The target was a plasmid stabilization system protein, or possibly one domain of it. Its binding site combined a strand near the N-terminus with a neighbouring helical surface of mixed charged and hydrophobic character.

Target sequence: MSRTILLEKHALKFLEKLDKDTACRIVEKLERLENDSIPPDARKLISLKQSSYRIRVGDYRILYRIEKDSIVVFSINKRSVVYKR

The binder was an antibody Fv, with heavy (HC) and light (LC) chains each numbered sequentially. Starting sequence: VH: QVQLKESGPGLVAPSQSLSITCTVSGLPSRLHLMNWVRQPPGKGLEWLGMILGKVIQLYNSTLKSRLSISKDNSKSQIFLKMNSLQTIDDARYYCVRSELSKTYLEYWGQGTLVTVSA VL: QAVVTQESALTTSPGETVTLTCRSSTGAVDEDHDANWVQEKPDHLFTGLIGATSNRVPGVPARFSGSLIGDKAALTITGAQTEDEAIYFCALNLFSNAVFGGGTKLTVL

Predicted complex (target, then binder):
């Protein structure tokens, strides 16, 4: 039930550039996934073979997938930036 | 004042597992990264992995399958577990604190020597 | 795979300015590599100096500064002192790993 949270390079690099308050809120949200891998605000991403989800913290989206023993956070993005790219 | 102290087994037989404990003084922060770094005798430094906050981890990709880092905030302790040790794993093992938003390897323990011998 | 390269040894004198460099086999070093500089003194005493390329760790003397010079990260000691004789490691963030260079032994004569 409880899973290790692994952070991929892109997500870590994004998190390193954020101000302390925003980074802290995102880390706090991620920590909650340890005991609740699909929280009420999670939206499933369209992927037939992967359990992938999106959660949000303010204007930021956090994308993760659920694996047997881990939750892998593979993307953190600012929502408005995604629309222009 | 932050102090870091590693405690390990000293001597480990080949193919056995290593467990090292890092005890940390000072105020904890959710943005502190606790890193493990090793230095083989007469060689340079190798980063092993880190834990961010309570449970968020990243590992050296070449060692990932053999490593586990965990944390016990109630005892201010961080743990390194490494499986399947061989003589190439001889090293002094360090815990190192860094800060996510400033991304520097700020405070180092004195390290603990681990020797793998038959 | 990725290799971080430093000068093996440098010699300077008290009061002189010396610059240590750190290059990556993957290409030019930029701000995203988050260069860190660490000092090692006897017996295995490690102290962080610089992070995120140019941010001085609190308490580190102002004579230590970090920068990018050309395609490399650099540690500059302005007005070297005899106690600066040490081994200096750089670390770069490459492909989700922190990768250390081999270290530069600085001698201050």
């Amino acid at each position: 039930m409880s899973r290790t949270i692994l952070l991929e390079k892109h997500a870590l690099k994004f998190l390193e550039k954020l101000d302390k308050d925003t980074a802290c809120r995102i880390v706090e949200k991620l920590e909650r996934l340890e005991n609740d891998s699909i929280p009420p605000d999670a939206r499933k991403l369209i992927s037939l073979k992967q359990s992938s989800y999106r959660i949000r913290v303010g204007d930021y989206r956090i994308l993760y997938r659920i694996e047997k023993d881990s939750i892998v956070v593979f993307s953190i993005n600012k929502r408005s930036v995604v629309y222009k790219r | 004042q932050v102090q870091l102290k590693e405690s390990g087994p000293g001597l480990v037989a080949p193919s056995q597992s290593l467990s090292i404990t890092c005890t940390v003084s000072g105020l904890p922060s959710r943005l502190h990264l606790m890193n493990w770094v090793r230095q083989p005798p007469g060689k340079g430094l190798e980063w092993l992995g880190m834990i961010l906050g309570k449970v968020i981890q990243l590992y050296n990709s070449t060692l990932k399958s053999r490593l586990s880092i965990s944390k016990d905030n109630s005892k201010s302790q961080i743990f390194l577990k490494m499986n399947s040790l061989q003589t190439i794993d001889d090293a002094r093992y360090y815990c190192v604190r860094s800060e996510l938003s400033k991304t520097y390897l700020e405070y180092w323990g004195q390290g603990t020597l681990v020797t793998v011998s038959a | 795979q990725a290799v971080v390269t430093q000068e093996s040894a440098l010699t300077t004198s008290p009061g002189e300015t010396v610059t240590l460099t750190c290059r990556s086999s993957t290409g030019a070093v930029d701000e995203d590599h988050d260069a860190n500089w660490v000092q090692e003194k006897p017996d295995h005493l490690f102290t962080g100096l610089i992070g995120a390329t140019s941010n001085r760790v609190p308490g580190v003397p102002a004579r230590f500064s970090g920068s990018l010079i050309g395609d490399k990260a650099a540690l500059t000691i302005t007005g070297a002192q005899t106690e600066d004789e040490a081994i200096y490691f750089c670390a770069l963030n490459l492909f989700s790993n922190a990768v250390f260079g081999g270290g530069t032994k600085l001698t201050v004569l």

All structures and effects came from computational prediction, and none was confirmed by experiment. Residues labelled HC or LC belong to the binder, and unlabelled ones to the target. Initially, CDR-H2 lay along the strand at Thr4 to Leu7, CDR-H1 covered the helix from Lys20 to Glu31, and CDR-H3 reached Leu15, Glu16 and Lys20. Each mutant was compared with the parent sequence, the best design at that point.

HC Gln57Trp, in CDR-H2, weakened the modelled interaction. The glutamine had rested on Thr4 and formed backbone hydrogen bonds with Ile5 and Leu7. Tryptophan added contact with Leu6 but lost the bond to Ile5, and the salt bridge between LC Asp34 and Lys13 also disappeared. The bulky ring may have disturbed the strand pairing, and the change was discarded.

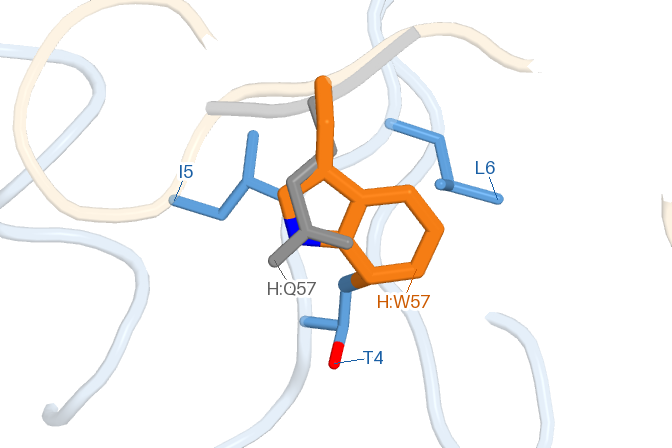
HC Gln57Trp is shown beside Thr4, Ile5 and Leu6, with the old side chain gray, the new one orange and target residues blue. These views use one predicted model apiece and draw its polar contacts as dashes; the text follows the consensus of the predictions, so the two can differ.

The mutant HC Val55Ser/LC Asn97Asp outperformed the parent sequence in silico and replaced it. In CDR-H2, valine had packed against Ile5, Glu31 and Glu34, which serine only grazed. HC Ile56 gained packing with Glu31, while HC Arg30 lost it. A small polar residue may have suited this acidic patch better. LC position 97, in CDR-L3, made no persistent contact in either form, but neither change was tested alone.

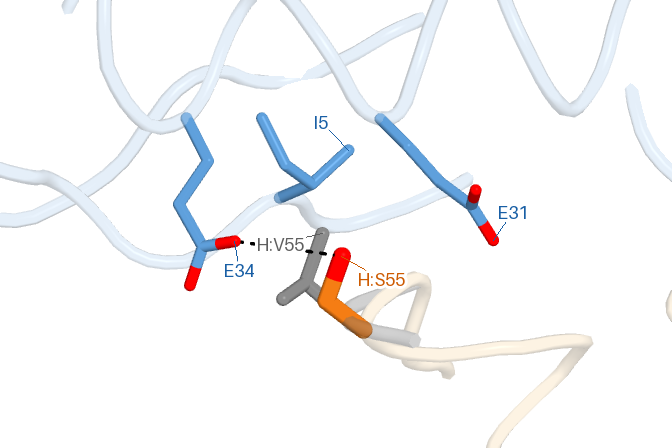
HC Val55Ser is shown with Ile5, Glu31 and Glu34.

HC Leu31Phe/Leu100Met was predicted to be severely damaging and was dropped. Both positions kept their partners: Lys20, Ala23 and Cys24 for the first, in CDR-H1, and Leu15 and Glu16 for the second, in CDR-H3. Elsewhere, HC Gln57 lost its backbone bond to Leu7, HC Tyr59 left Leu6 and HC Arg30 left Val27, while CDR-L3 gained contact with Lys9 and Leu12. This suggested that the new side chains shifted the binder at the expense of the strand.

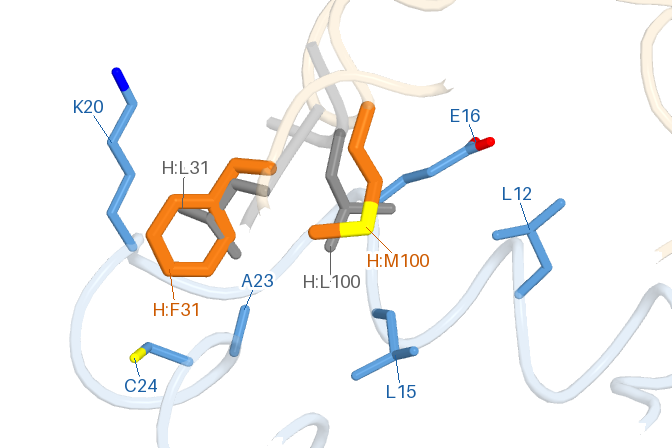
HC Leu31Phe and HC Leu100Met are shown with Leu15, Glu16, Lys20, Ala23 and Cys24.

With HC Ser55Tyr/Leu58Phe, the modelled interaction became far weaker, and the parent sequence stood. The original CDR-H2 residues had made only glancing contacts, the serine near Ile5, Glu31 and Glu34 and the leucine near Leu7, Lys9 and Leu12. The mutant could not be placed reliably on the target, so crowding by the aromatic rings remained only a possible explanation.

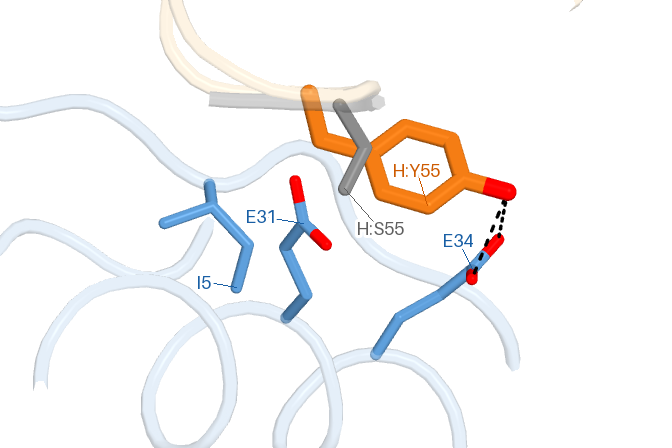
HC Ser55Tyr is shown with Ile5, Glu31 and Glu34.

HC Leu33Tyr/Leu100Met underperformed in silico and was not kept. In CDR-H1, tyrosine turned a marginal contact with Leu12 into packing and added a hydrogen bond to Glu16. Methionine, however, retained Leu15 and lost Glu16. Both mutants containing this methionine had fallen behind, hinting that branched leucine fitted better, although each carried another change.

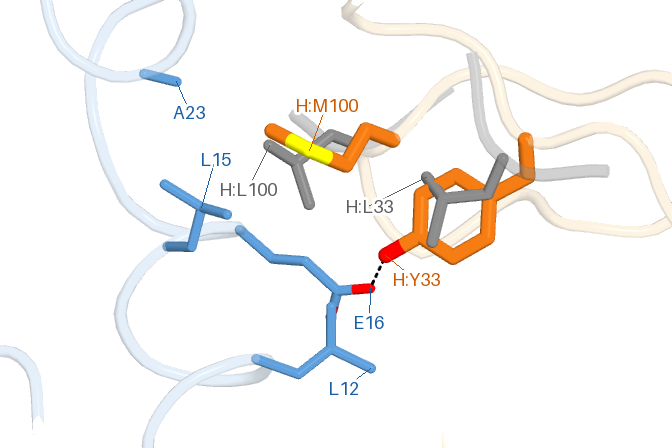
HC Leu33Tyr and HC Leu100Met are shown with Leu12, Leu15 and Glu16.

For HC Gly53Ala/Ser55Asn, the prediction was a large loss of binding, and both changes were rejected. The CDR-H2 glycine had only brushed Glu31, and the serine lay lightly against the same patch. No dependable model of the complex emerged. The loop may have needed glycine's backbone freedom or a smaller residue at HC position 55.

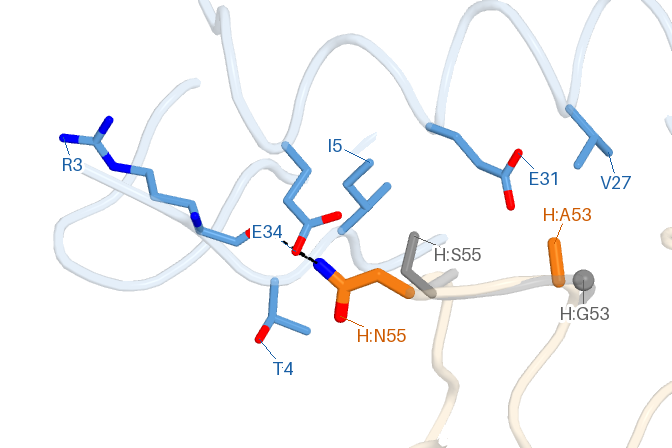
HC Gly53Ala and HC Ser55Asn are shown with Ile5, Glu31 and Glu34.

HC Gln57Lys/LC Asn93Asp strengthened the modelled interaction and became the parent sequence. Lysine preserved the backbone bonds to Ile5 and Leu7 and packed on Thr4. In CDR-L3, asparagine had hydrogen-bonded to Lys9, whereas aspartate formed salt bridges with Lys9 and Lys13, despite lying near the like-charged Glu16. Charge complementarity was a plausible source of the gain, though the two changes were not separated.

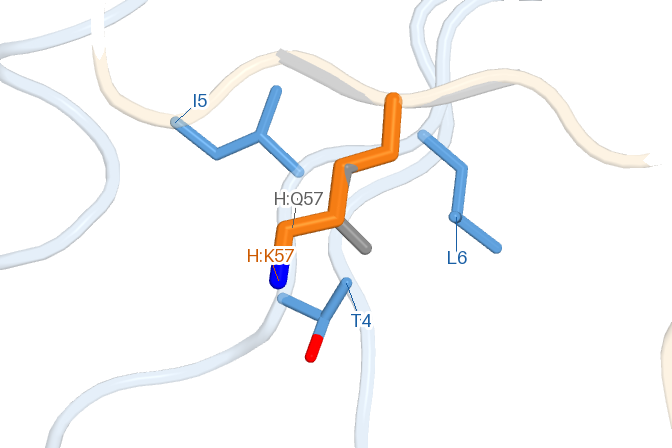
HC Gln57Lys is shown with Thr4, Ile5 and Leu6.

The mutant HC Leu31Tyr/LC Ser96Lys underperformed in silico and was set aside. Tyrosine kept the leucine's contact with Lys20 but lost Ala23 and Cys24. The CDR-L3 lysine, like the serine before it, scarcely reached Lys9, though it added positive charge near a basic patch. Together with the phenylalanine result, this suggested that aromatic rings fitted poorly at HC position 31, but neither had been tested alone.

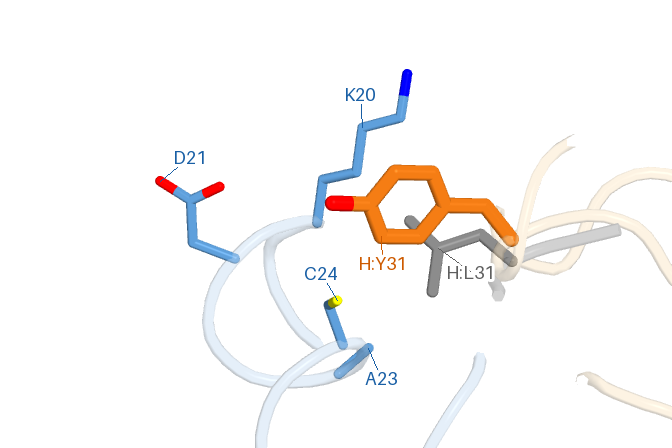
HC Leu31Tyr is shown with Lys20, Ala23 and Cys24.

HC Leu58Met was predicted to be advantageous and was carried forward. In the parent sequence, the leucine packed only against Lys9. Methionine contacted Leu7, Lys9 and Leu12, while HC Met50 gave up its contact with Leu12. The longer, flexible side chain probably fitted better into the junction of strand and helix.

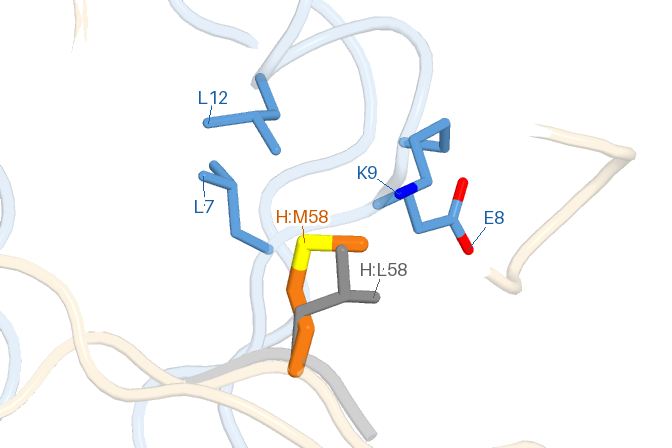
HC Leu58Met is shown with Leu7, Lys9 and Leu12.

HC Lys54Arg/Thr103Arg was predicted to be tolerated, without a clear gain, and was not adopted. The CDR-H2 arginine retained the lysine's packing and backbone hydrogen bond with Glu31 and added a salt bridge to it. The CDR-H3 arginine simply lay against Glu16, as threonine had.

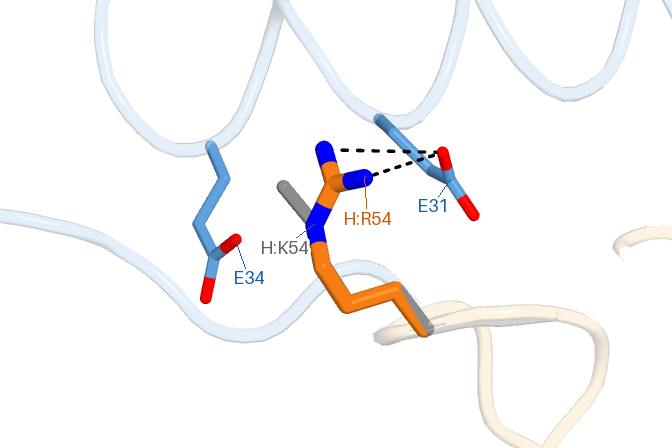
HC Lys54Arg is shown with Glu31 and Glu34.

LC Asp34Asn/Ser54Asn left the modelled interaction essentially unchanged, so the parent sequence remained. Neutralizing the CDR-L1 aspartate removed both its salt bridge to Lys13 and its like-charge pairing with Glu16, effects that may have cancelled. LC position 54, in CDR-L2, had no lasting contact before or after, and LC Phe95 gained contact with Leu12.

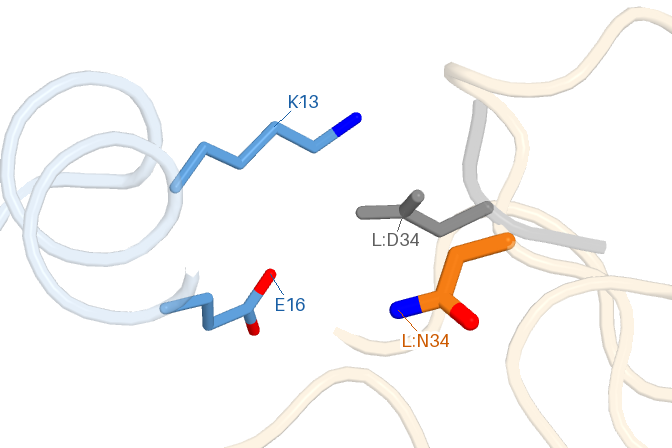
LC Asp34Asn is shown with Lys13 and Glu16.

HC Ser101Leu, in CDR-H3, performed on a par with the parent sequence in silico and was not retained. Leucine packed against Glu16 and Lys20, which serine had only skimmed. These charged surface residues probably offered little hydrophobic burial.

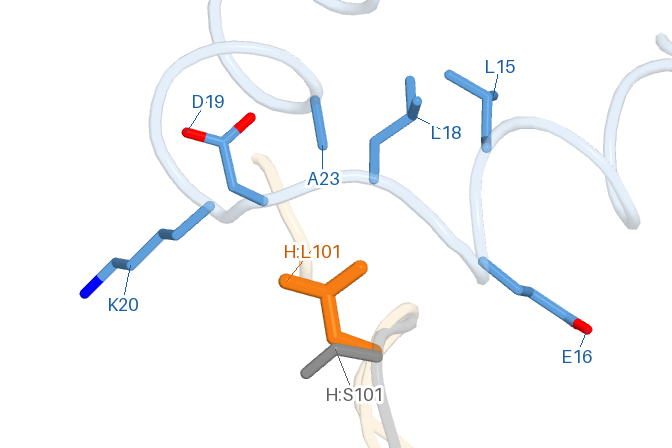
HC Ser101Leu is shown with Glu16 and Lys20.

On its own, HC Lys54Arg was predicted to be neutral, and lysine was kept. Arginine again preserved the existing contacts and added a salt bridge to Glu31. That glutamate had been paired with HC Arg30 in the starting design, so a further positive partner may have had little to offer.

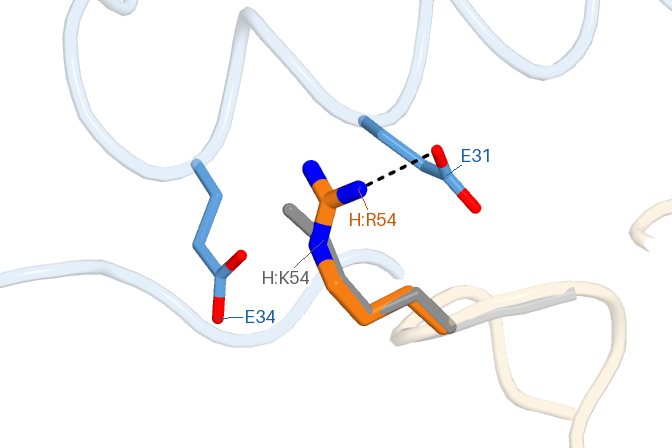
HC Lys54Arg is shown beside Glu31 and Glu34.

HC Ser101Leu/Lys102Glu made no appreciable difference to predicted binding and was not taken forward. The leucine again rested on Glu16 and Lys20. Neither lysine nor glutamate at the adjacent CDR-H3 position engaged the target consistently, which probably explained the indifference to charge reversal.

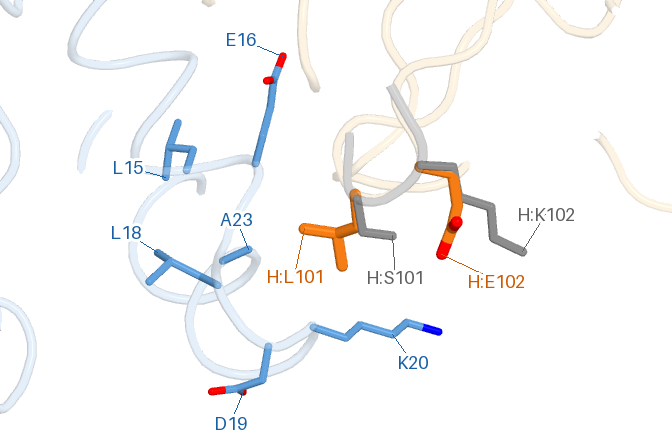
HC Ser101Leu and HC Lys102Glu are shown with Glu16 and Lys20.

HC Leu52Lys/Ile56Met made the modelled interaction much weaker and was discarded. In CDR-H2, the leucine had covered Val27, and the isoleucine had nestled among Ile5, Leu7, Val27, Leu30 and Glu31. The mutant had no reliable binding orientation. Placing a charge on this largely hydrophobic patch was a likely cause, although losing the isoleucine's shape may also have mattered.

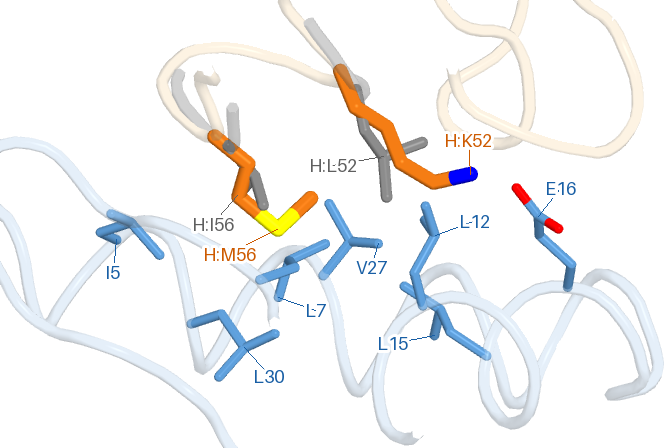
HC Leu52Lys and HC Ile56Met are shown with Ile5, Leu7, Val27 and Leu30.

The best design carried HC Val55Ser/Gln57Lys/Leu58Met and LC Asn93Asp/Asn97Asp. It far outperformed the starting sequence in silico, with a confidently predicted interface in which HC Ser55 hydrogen-bonded to Glu34.

Final sequence: VH: QVQLKESGPGLVAPSQSLSITCTVSGLPSRLHLMNWVRQPPGKGLEWLGMILGKSIKMYNSTLKSRLSISKDNSKSQIFLKMNSLQTIDDARYYCVRSELSKTYLEYWGQGTLVTVSA VL: QAVVTQESALTTSPGETVTLTCRSSTGAVDEDHDANWVQEKPDHLFTGLIGATSNRVPGVPARFSGSLIGDKAALTITGAQTEDEAIYFCALDLFSDAVFGGGTKLTVL

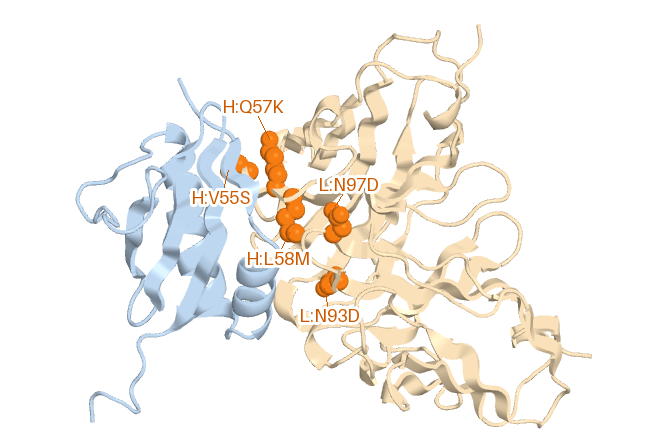
The final complex is shown with the target pale blue, the binder pale orange and side chains that differ from the start as orange spheres.

Overall, the predictions favored a CDR-H2 paired with the target strand through the backbone of HC position 57 and flanked by aliphatic side chains: HC Leu52 and HC Ile56 on the patch around Val27, and HC Met58 between Leu7 and Leu12. Leucines at HC positions 31 and 100 covered the helical surface, and HC positions 53 and 55 appeared to need small residues. The favored charges were complementary, with HC Arg30 against Glu28 and Glu31, HC Glu99 against Lys20, and LC Asp93 against Lys9 and Lys13. The predictions argued against tryptophan at HC position 57 and, less directly because those changes came in pairs, against aromatic rings at HC positions 31, 55 and 58, methionine at HC position 100, and charge at HC position 52. An extra salt bridge to Glu31 or added packing over Glu16 and Lys20 brought no clear predicted benefit.